The starting design is a helical minibinder of 88 residues, set against a ThiS family protein from Rhodobacterales. All structures here are computer-generated, and the binding effects are predictions drawn from those interfaces, not measurements.

Target sequence: MSDPVKVHLWSSLTRFTDGERVIEVEADTAGGVLKALKDAYPGLAPVLDAGVSVVIEDEMAPSLHTQVGAGAQVYLMQRLKGG

Starting design: MSEREYREEIQRSFEGMVVEFLRVLRKYRGSGSEEERRALLEVMDRYRRRFEELARRAGRDPERVWESLRREIEKDLAHMKRQAAKRR

This is the structural model for those sequences.
Amino acid sequence: MSDPVKVHLWSSLTRFTDGERVIEVEADTAGGVLKALKDAYPGLAPVLDAGVSVVIEDEMAPSLHTQVGAGAQVYLMQRLKGG
Amino acid sequence: MSEREYREEIQRSFEGMVVEFLRVLRKYRGSGSEEERRALLEVMDRYRRRFEELARRAGRDPERVWESLRREIEKDLAHMKRQAAKRR
Repeated sequence: MSDPVKVHLWSSLTRFTDGERVIEVEADTAGGVLKALKDAYPGLAPVLDAGVSVVIEDEMAPSLHTQVGAGAQVYLMQRLKGG
Repeated sequence: MSEREYREEIQRSFEGMVVEFLRVLRKYRGSGSEEERRALLEVMDRYRRRFEELARRAGRDPERVWESLRREIEKDLAHMKRQAAKRR
């Protein structure tokens, strides 16, 4: 029995999810996580397609093919605007 | 250093900071202990110095760069601390 992946959205992203900060999805890869989010919240698609950093547990995901384990904590970070 | 190089280094350093922040929270289980607080402050201080150095190399105001970055991410770091504490 597979626990869902818990996705923590960077605060700048929650305007697209009606304020939901933690979203549970079913996915096996970093790319699958992004696809599930876009399916559930189409408004996220442009910002996710523009590029986000994906951290799985405490490691950067080097690619969208990176495996995501059952029940994993995933953090999605919008790229910095810079200063 | 070029604008592109600066943006890439800033982004890479930001990602490193977040990863190290999460590693501390995992190590100390979000306990809020003095050891955890000290370790988190050390991560923040080390990366503040790195962001300031990158700013200087790019001809930017180091204090302004750090303050802008801190304001952008402060709420999200607090979220990570809260989530770690809930799992403890």

The binder meets the target with helices 1 and 3. On helix 1, Phe14, Val18, Val19 and Leu22 cover a largely hydrophobic patch that includes the target's Trp10, Val55, Tyr75, Met77 and Leu80. At its edges, binder Gln11 and Glu15 hydrogen-bond to target Ser53, and binder Arg26 forms a salt bridge with target Asp58. Helix 3 runs past the target's His8, Trp10, Ser11 and Arg21.

## Mutant 1: D76Y

D76Y leaves predicted affinity about the same. On binder helix 3, Asp76 hydrogen-bonds to the target's Trp10 and Ser11 and pairs with its Arg21. Tyrosine gives these up and reaches the backbone of target His8 and Leu76 instead. The new hydrogen bonds may offset the old, and the starting design remains the best design so far.

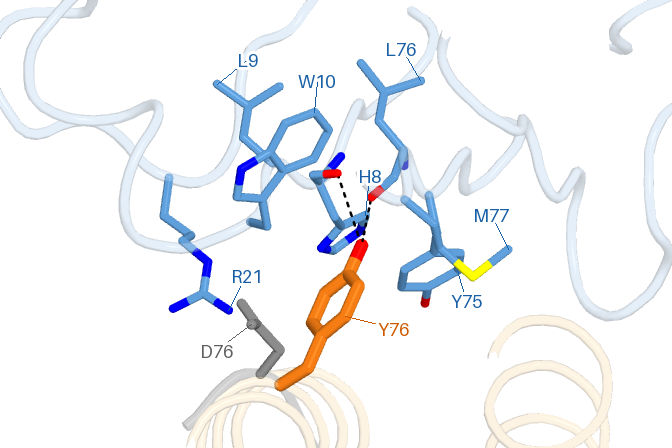
D76Y near target His8, Trp10, Arg21 and Leu76, with the old side chain gray, the new one orange and target residues blue. Here and below, any dashes link polar atoms that lie close in one sampled model; the text follows the consensus of the predictions, so the two can differ.

## Mutant 2: S68E, K75E, D76E

With S68E, K75E and D76E on helix 3, predicted affinity is essentially unchanged. Binder position 68 has no lasting contact either way, and position 75 only grazes the target. Glu76 retains the salt bridge to target Arg21 and the hydrogen bonds to Ser11, so the longer acid does much the same job. The mutations are not kept.

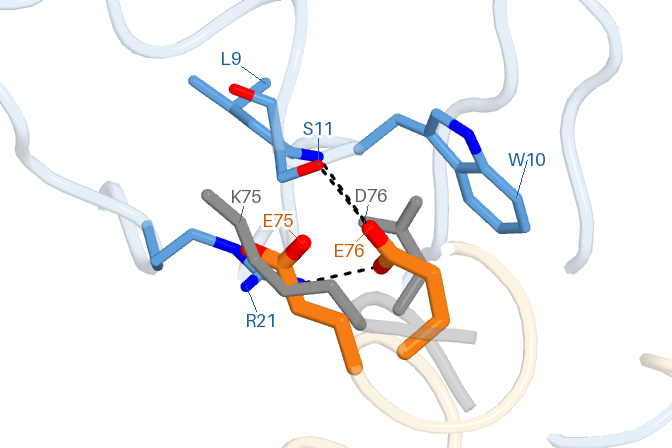
D76E and K75E beside target Trp10, Ser11 and Arg21.

## Mutant 3: R87Y

R87Y lowers predicted affinity and is dropped. Near the end of helix 3, binder Arg87 rests against target Gln73. Tyrosine keeps that contact and adds target Lys6, so the contacts do not explain the decline. The lost positive charge may matter.

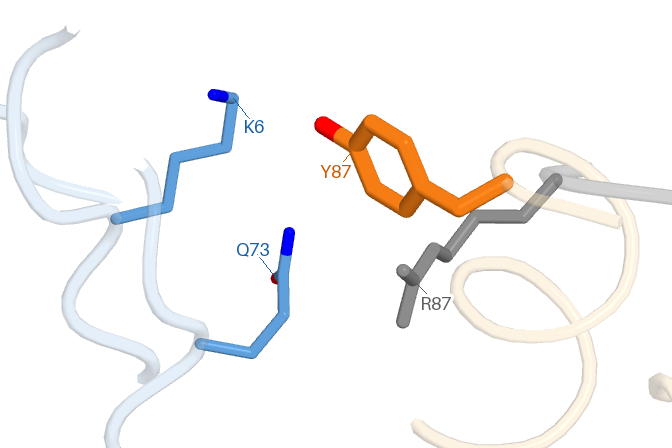
R87Y with target Lys6 and Gln73.

## Mutant 4: I10T

Predicted affinity holds steady with I10T. This helix 1 position only brushes target Leu80, whether it carries isoleucine or the smaller, more polar threonine. There seems to be little packing to lose, and Ile10 stays.

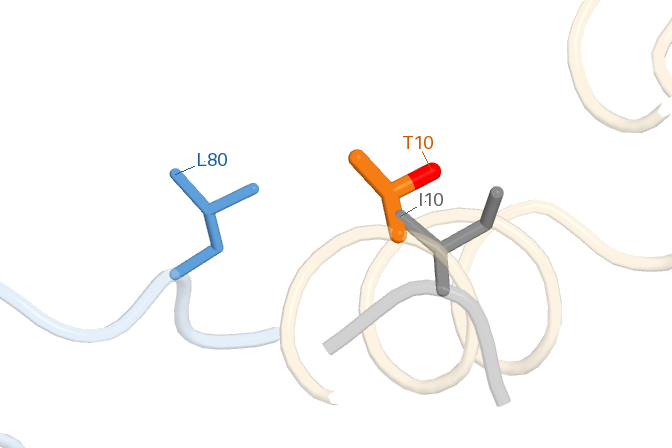
I10T next to target Leu80.

## Mutant 5: R7K

R7K makes no appreciable difference to predicted affinity. Binder Arg7, early in helix 1, skims the target's C-terminal tail at Lys81, Gly82 and Gly83. Lysine preserves the charge but makes no stable contact. So loose an interaction probably contributes little here, and Arg7 is retained.

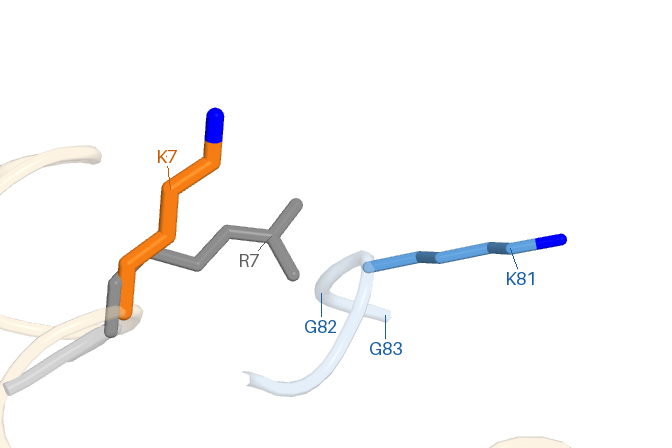
R7K near target Lys81, Gly82 and Gly83.

## Mutant 6: L22A

Predicted affinity is much lower with L22A. From helix 1, binder Leu22 lies against target Asp58 and Tyr75. Alanine still touches Asp58 but cannot reach the tyrosine ring, which probably leaves a gap in the hydrophobic packing. The starting design is still the best design so far.

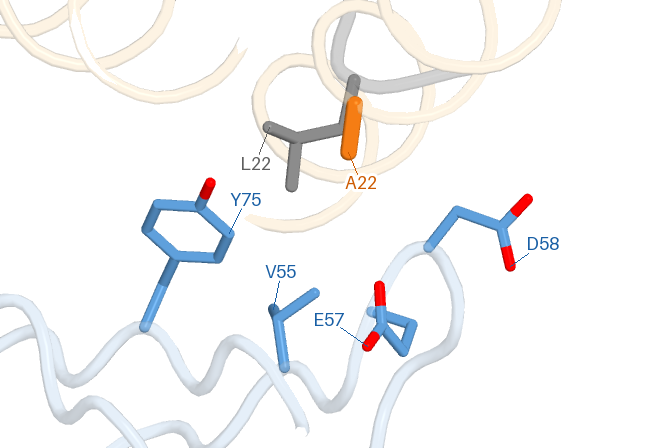
L22A among target Val55, Glu57, Asp58 and Tyr75.

## Mutant 7: E15T, L69W, D76N

Together, E15T, L69W and D76N give higher predicted affinity. On helix 1, Thr15 preserves the hydrogen bond to target Ser53 and the packing against Met60. On helix 3, Leu69 touches only target Leu80, whereas the broad ring of Trp69 also covers Gly82 and Gly83, and the residue hydrogen-bonds to the Lys81 backbone. Asn76 stays against target Trp10 and Ser11, exchanging the salt bridge to Arg21 for a hydrogen bond.

Binder Arg7 and Val65 now engage the target's tail too. A better-held tail is a plausible contributor, but this mutant cannot divide the credit among its mutations. All three are carried forward in the new best design so far.

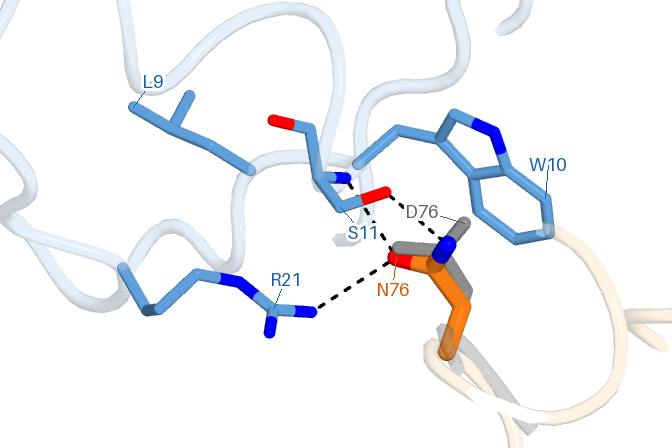
D76N beside target Trp10, Ser11 and Arg21.

## Mutant 8: R26H

R26H sharply lowers predicted affinity and is discarded. The salt bridge from binder Arg26 to target Asp58 becomes a hydrogen bond from the shorter, mostly neutral histidine. Distant hydrogen bonds to the target's tail also vanish. The acidic loop around Asp58 appears to favor a long, positively charged partner.

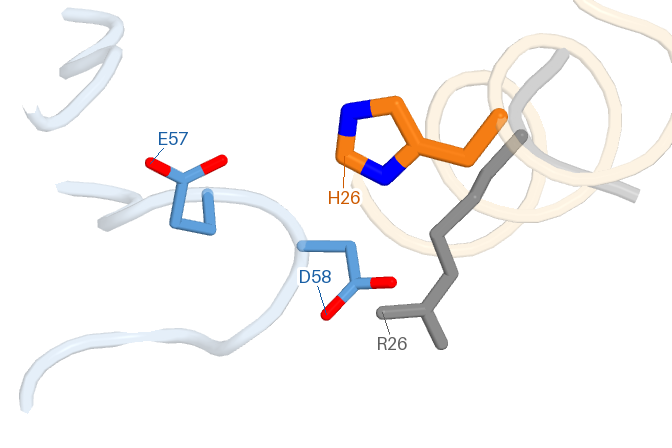
R26H facing target Glu57 and Asp58.

## Mutant 9: L22Y

With L22Y, predicted affinity is lower. Tyrosine keeps the leucine's contacts with target Asp58 and Tyr75, adds Gln73 and hydrogen-bonds to Glu57. Touching more residues evidently need not mean a better fit. Taken with the alanine result, this suggests a site suited to a medium-sized aliphatic side chain, and Leu22 stays.

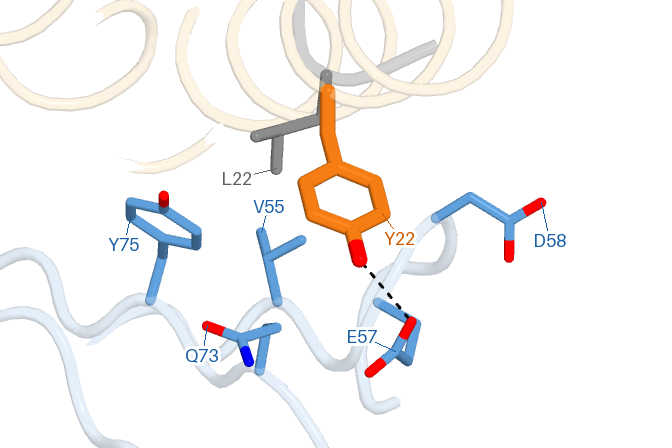
L22Y among target Glu57, Asp58, Gln73 and Tyr75.

## Mutant 10: R7M, W69V, N76F

Combining R7M, W69V and N76F lowers predicted affinity. Binder Met7 lies against the target's tail without the arginine's hydrogen bond to Gly82. Val69 hardly reaches target Leu80, and Phe76 loses the asparagine's hydrogen bonds to Ser11 and Arg21. Any of these losses could contribute, and the whole set is dropped.

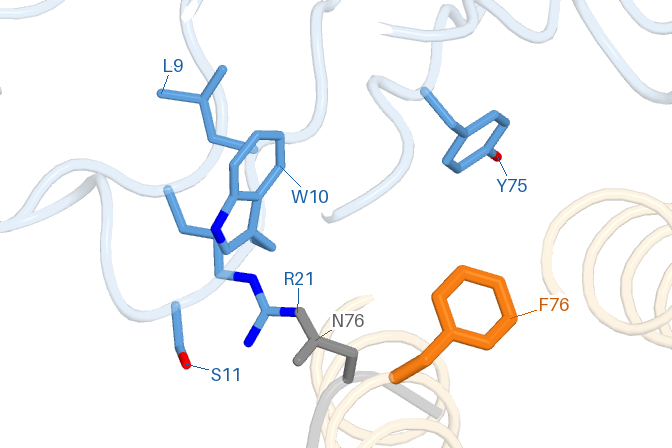
N76F near target Trp10, Ser11, Arg21 and Tyr75.

## Mutant 11: T15M, W69D, K75Q

T15M, W69D and K75Q yield about the same predicted affinity as the best design so far. Binder Met15 gives up the hydrogen bond to target Ser53 but spreads across Val55, Met60 and Met77. Asp69 covers less of the tail than tryptophan, yet hydrogen-bonds to the backbone of both Lys81 and Gly82. Gln75 draws away from target Ser11. Gains and losses may cancel, and none of the mutations is adopted.

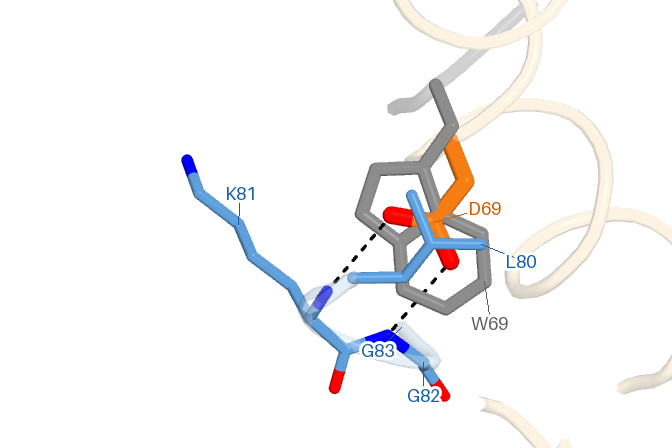
W69D alongside target Leu80, Lys81, Gly82 and Gly83.

## Mutant 12: L22A

L22A, now made in the design carrying Thr15, Trp69 and Asn76, lowers predicted affinity again, though less steeply. As before, alanine touches target Asp58 and loses Tyr75. The same loss in both backgrounds strengthens the case for leucine, which is retained.

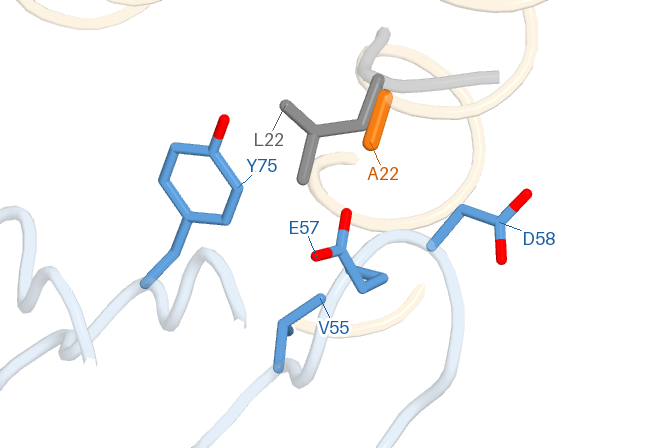
L22A with target Val55, Glu57, Asp58 and Tyr75.

## Mutant 13: I73P

I73P brings a large drop in predicted affinity. Binder Ile73 leans on target Trp10, and proline does not. Lacking a backbone NH, proline also tends to kink a helix. A distorted helix 3 could shift the whole binder, which would explain why Gln11 and Thr15 on helix 1 lose their hydrogen bonds to target Ser53. Ile73 stays.

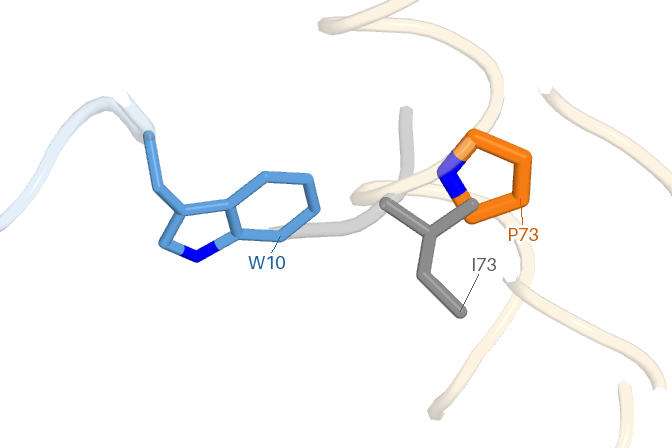
I73P next to target Trp10.

## Mutant 14: F14Y, K75H, H79V

Predicted affinity is far lower with F14Y, K75H and H79V. Binder Phe14 nestles among target Trp10, Met77 and Leu80, while Tyr14 keeps only Trp10, perhaps because its hydroxyl suits this nonpolar site poorly. His75 hydrogen-bonds to target Arg21, but Val79 loses the histidine's contacts with His8 and Arg21. No single mutation can be blamed, and all are discarded.

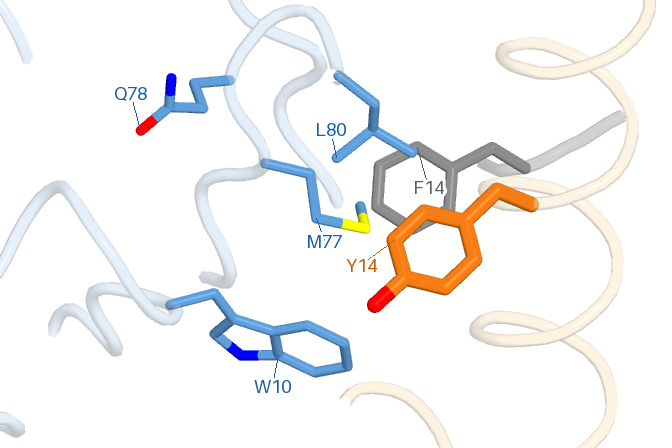
F14Y among target Trp10, Met77, Gln78 and Leu80.

## Mutant 15: R87K

R87K makes predicted affinity much lower. In the best design so far, binder Arg87 touches target Gln73 and can form a salt bridge with Glu57. Lysine scarcely meets either, and contacts with the target's tail disappear too. Since tyrosine also fares poorly here, arginine's reach and flat, charged head may be needed together. Arg87 is kept.

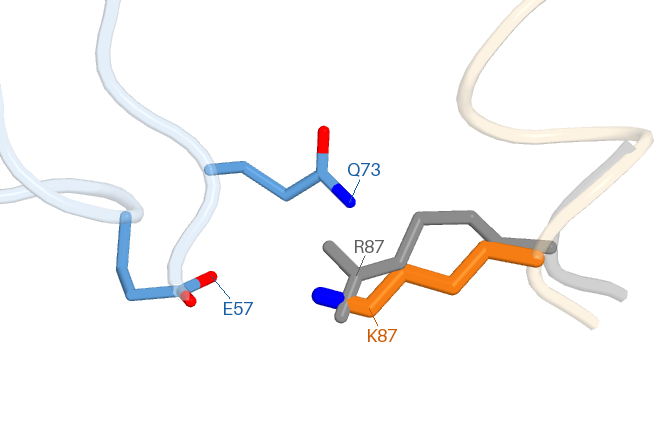
R87K near target Glu57 and Gln73.

## Mutant 16: Q83E

Q83E raises predicted affinity. Glutamine and glutamate at this helix 3 position both lie against target His8, so the contacts do not account for the gain. The negative charge might complement the histidine if it is partly protonated, or steady the binder's helix through nearby Arg87. Glu83 joins the best design so far.

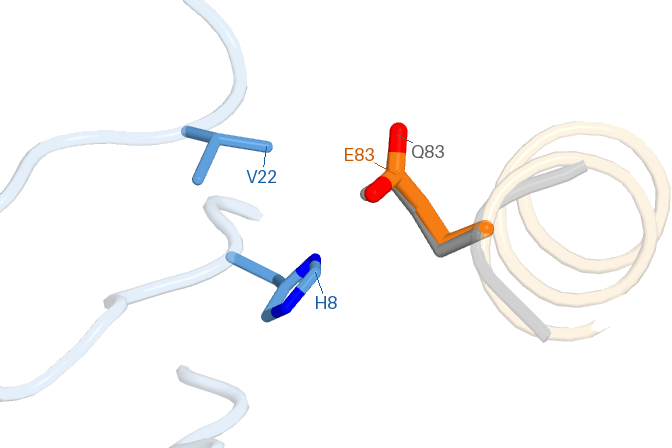
Q83E beside target His8 and Val22.

## Mutant 17: R12Q, V18K, V65Y

R12Q, V18K and V65Y together lower predicted affinity greatly. Binder position 12 has little contact to lose. Lys18 keeps target Met77 but leaves Trp10, and neighboring binder Phe14 loses both. Tyr65 gives up the valine's contact with target Gly83. A charge within the hydrophobic patch is a likely cause, although it is not tested alone. The set is dropped.

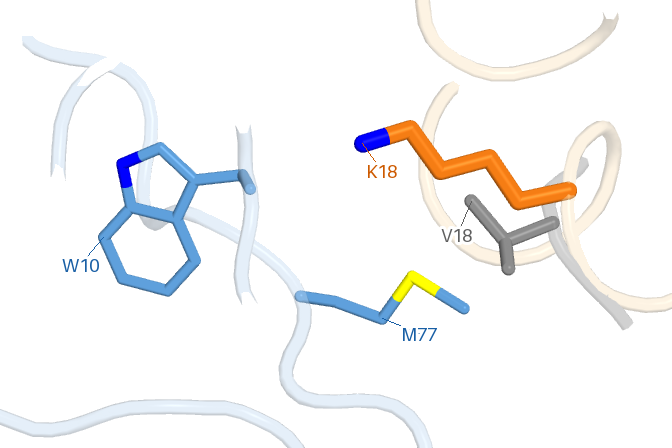
V18K with target Trp10 and Met77.

## Mutant 18: W69L, N76E, H79R

With W69L, N76E and H79R, predicted affinity falls steeply. Leu69 has no lasting hold on the target's tail, and binder Arg7, Arg60 and Val65 lose their contacts with it. Glu76 keeps a hydrogen bond to the target's Ser11 backbone but none to Arg21. Arg79 loses the bond to target His8 and puts a positive charge beside Arg21. Tail release and repulsion may both contribute, and nothing is carried forward.

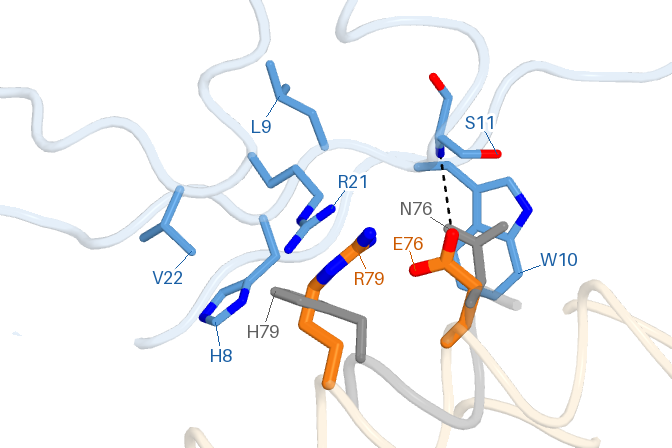
N76E and H79R near target His8, Trp10, Ser11 and Arg21.

## Mutant 19: T15E

T15E, which restores the starting residue, gives lower predicted affinity. Both side chains hydrogen-bond to target Ser53 and touch Met60, but in this background only threonine also meets Met77. Binder Arg7 and Trp69 lose hydrogen bonds to the tail as well. This isolates a benefit of Thr15, possibly because an uncharged side chain sits more comfortably beside the methionines. Threonine stays.

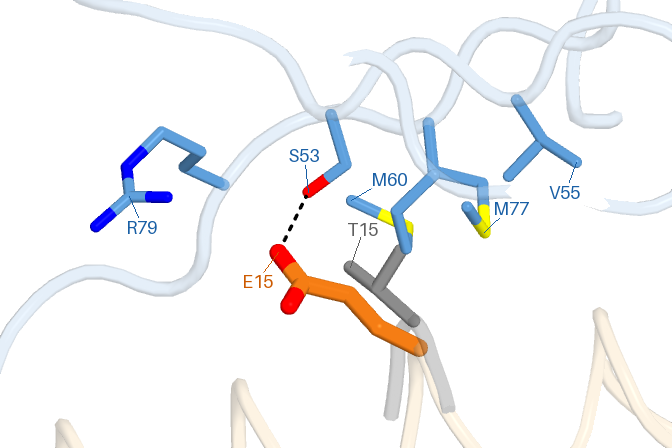
T15E among target Ser53, Val55, Met60 and Met77.

## What the target favors

The best design overall carries E15T, L69W, D76N and Q83E. Its predicted affinity is higher than that of the starting design, and its interface is modelled with confidence.

Final design: MSEREYREEIQRSFTGMVVEFLRVLRKYRGSGSEEERRALLEVMDRYRRRFEELARRAGRDPERVWESWRREIEKNLAHMKREAAKRR

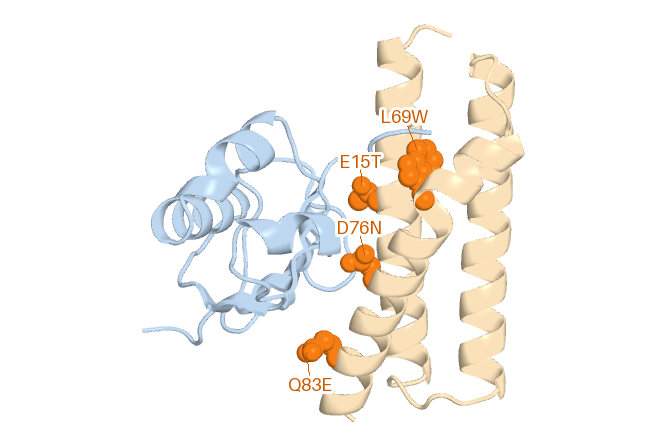
The final complex, with the target pale blue, the binder pale orange and the side chains that differ from the start shown as orange spheres.

The predictions favor a nonpolar center, with binder Phe14 and Val18 against the target's Trp10 and Met77, and leucine, in preference to alanine or tyrosine, at position 22 against Tyr75. Beside this patch, binder Gln11 and Thr15 supply hydrogen bonds to target Ser53, with threonine preferred over glutamate at 15.

At the rim, they favor arginine at binder positions 26 and 87, near the target's Asp58 and Glu57, and glutamate at 83 against His8. Binder Asn76 and His79 provide polar partners for target Ser11, Arg21 and His8, though the evidence for them comes from combined mutations and position 76 tolerates some variety. The target's tail appears to want packing and backbone hydrogen bonds, which binder Trp69 offers with help from Arg7, Arg60 and Val65.

The predictions argue against shrinking or enlarging binder Leu22, replacing Arg26 or Arg87, and putting proline within helix 3. More tentatively, they discourage polar or charged groups at binder positions 14 and 18, and arginine at 79 next to the target's Arg21.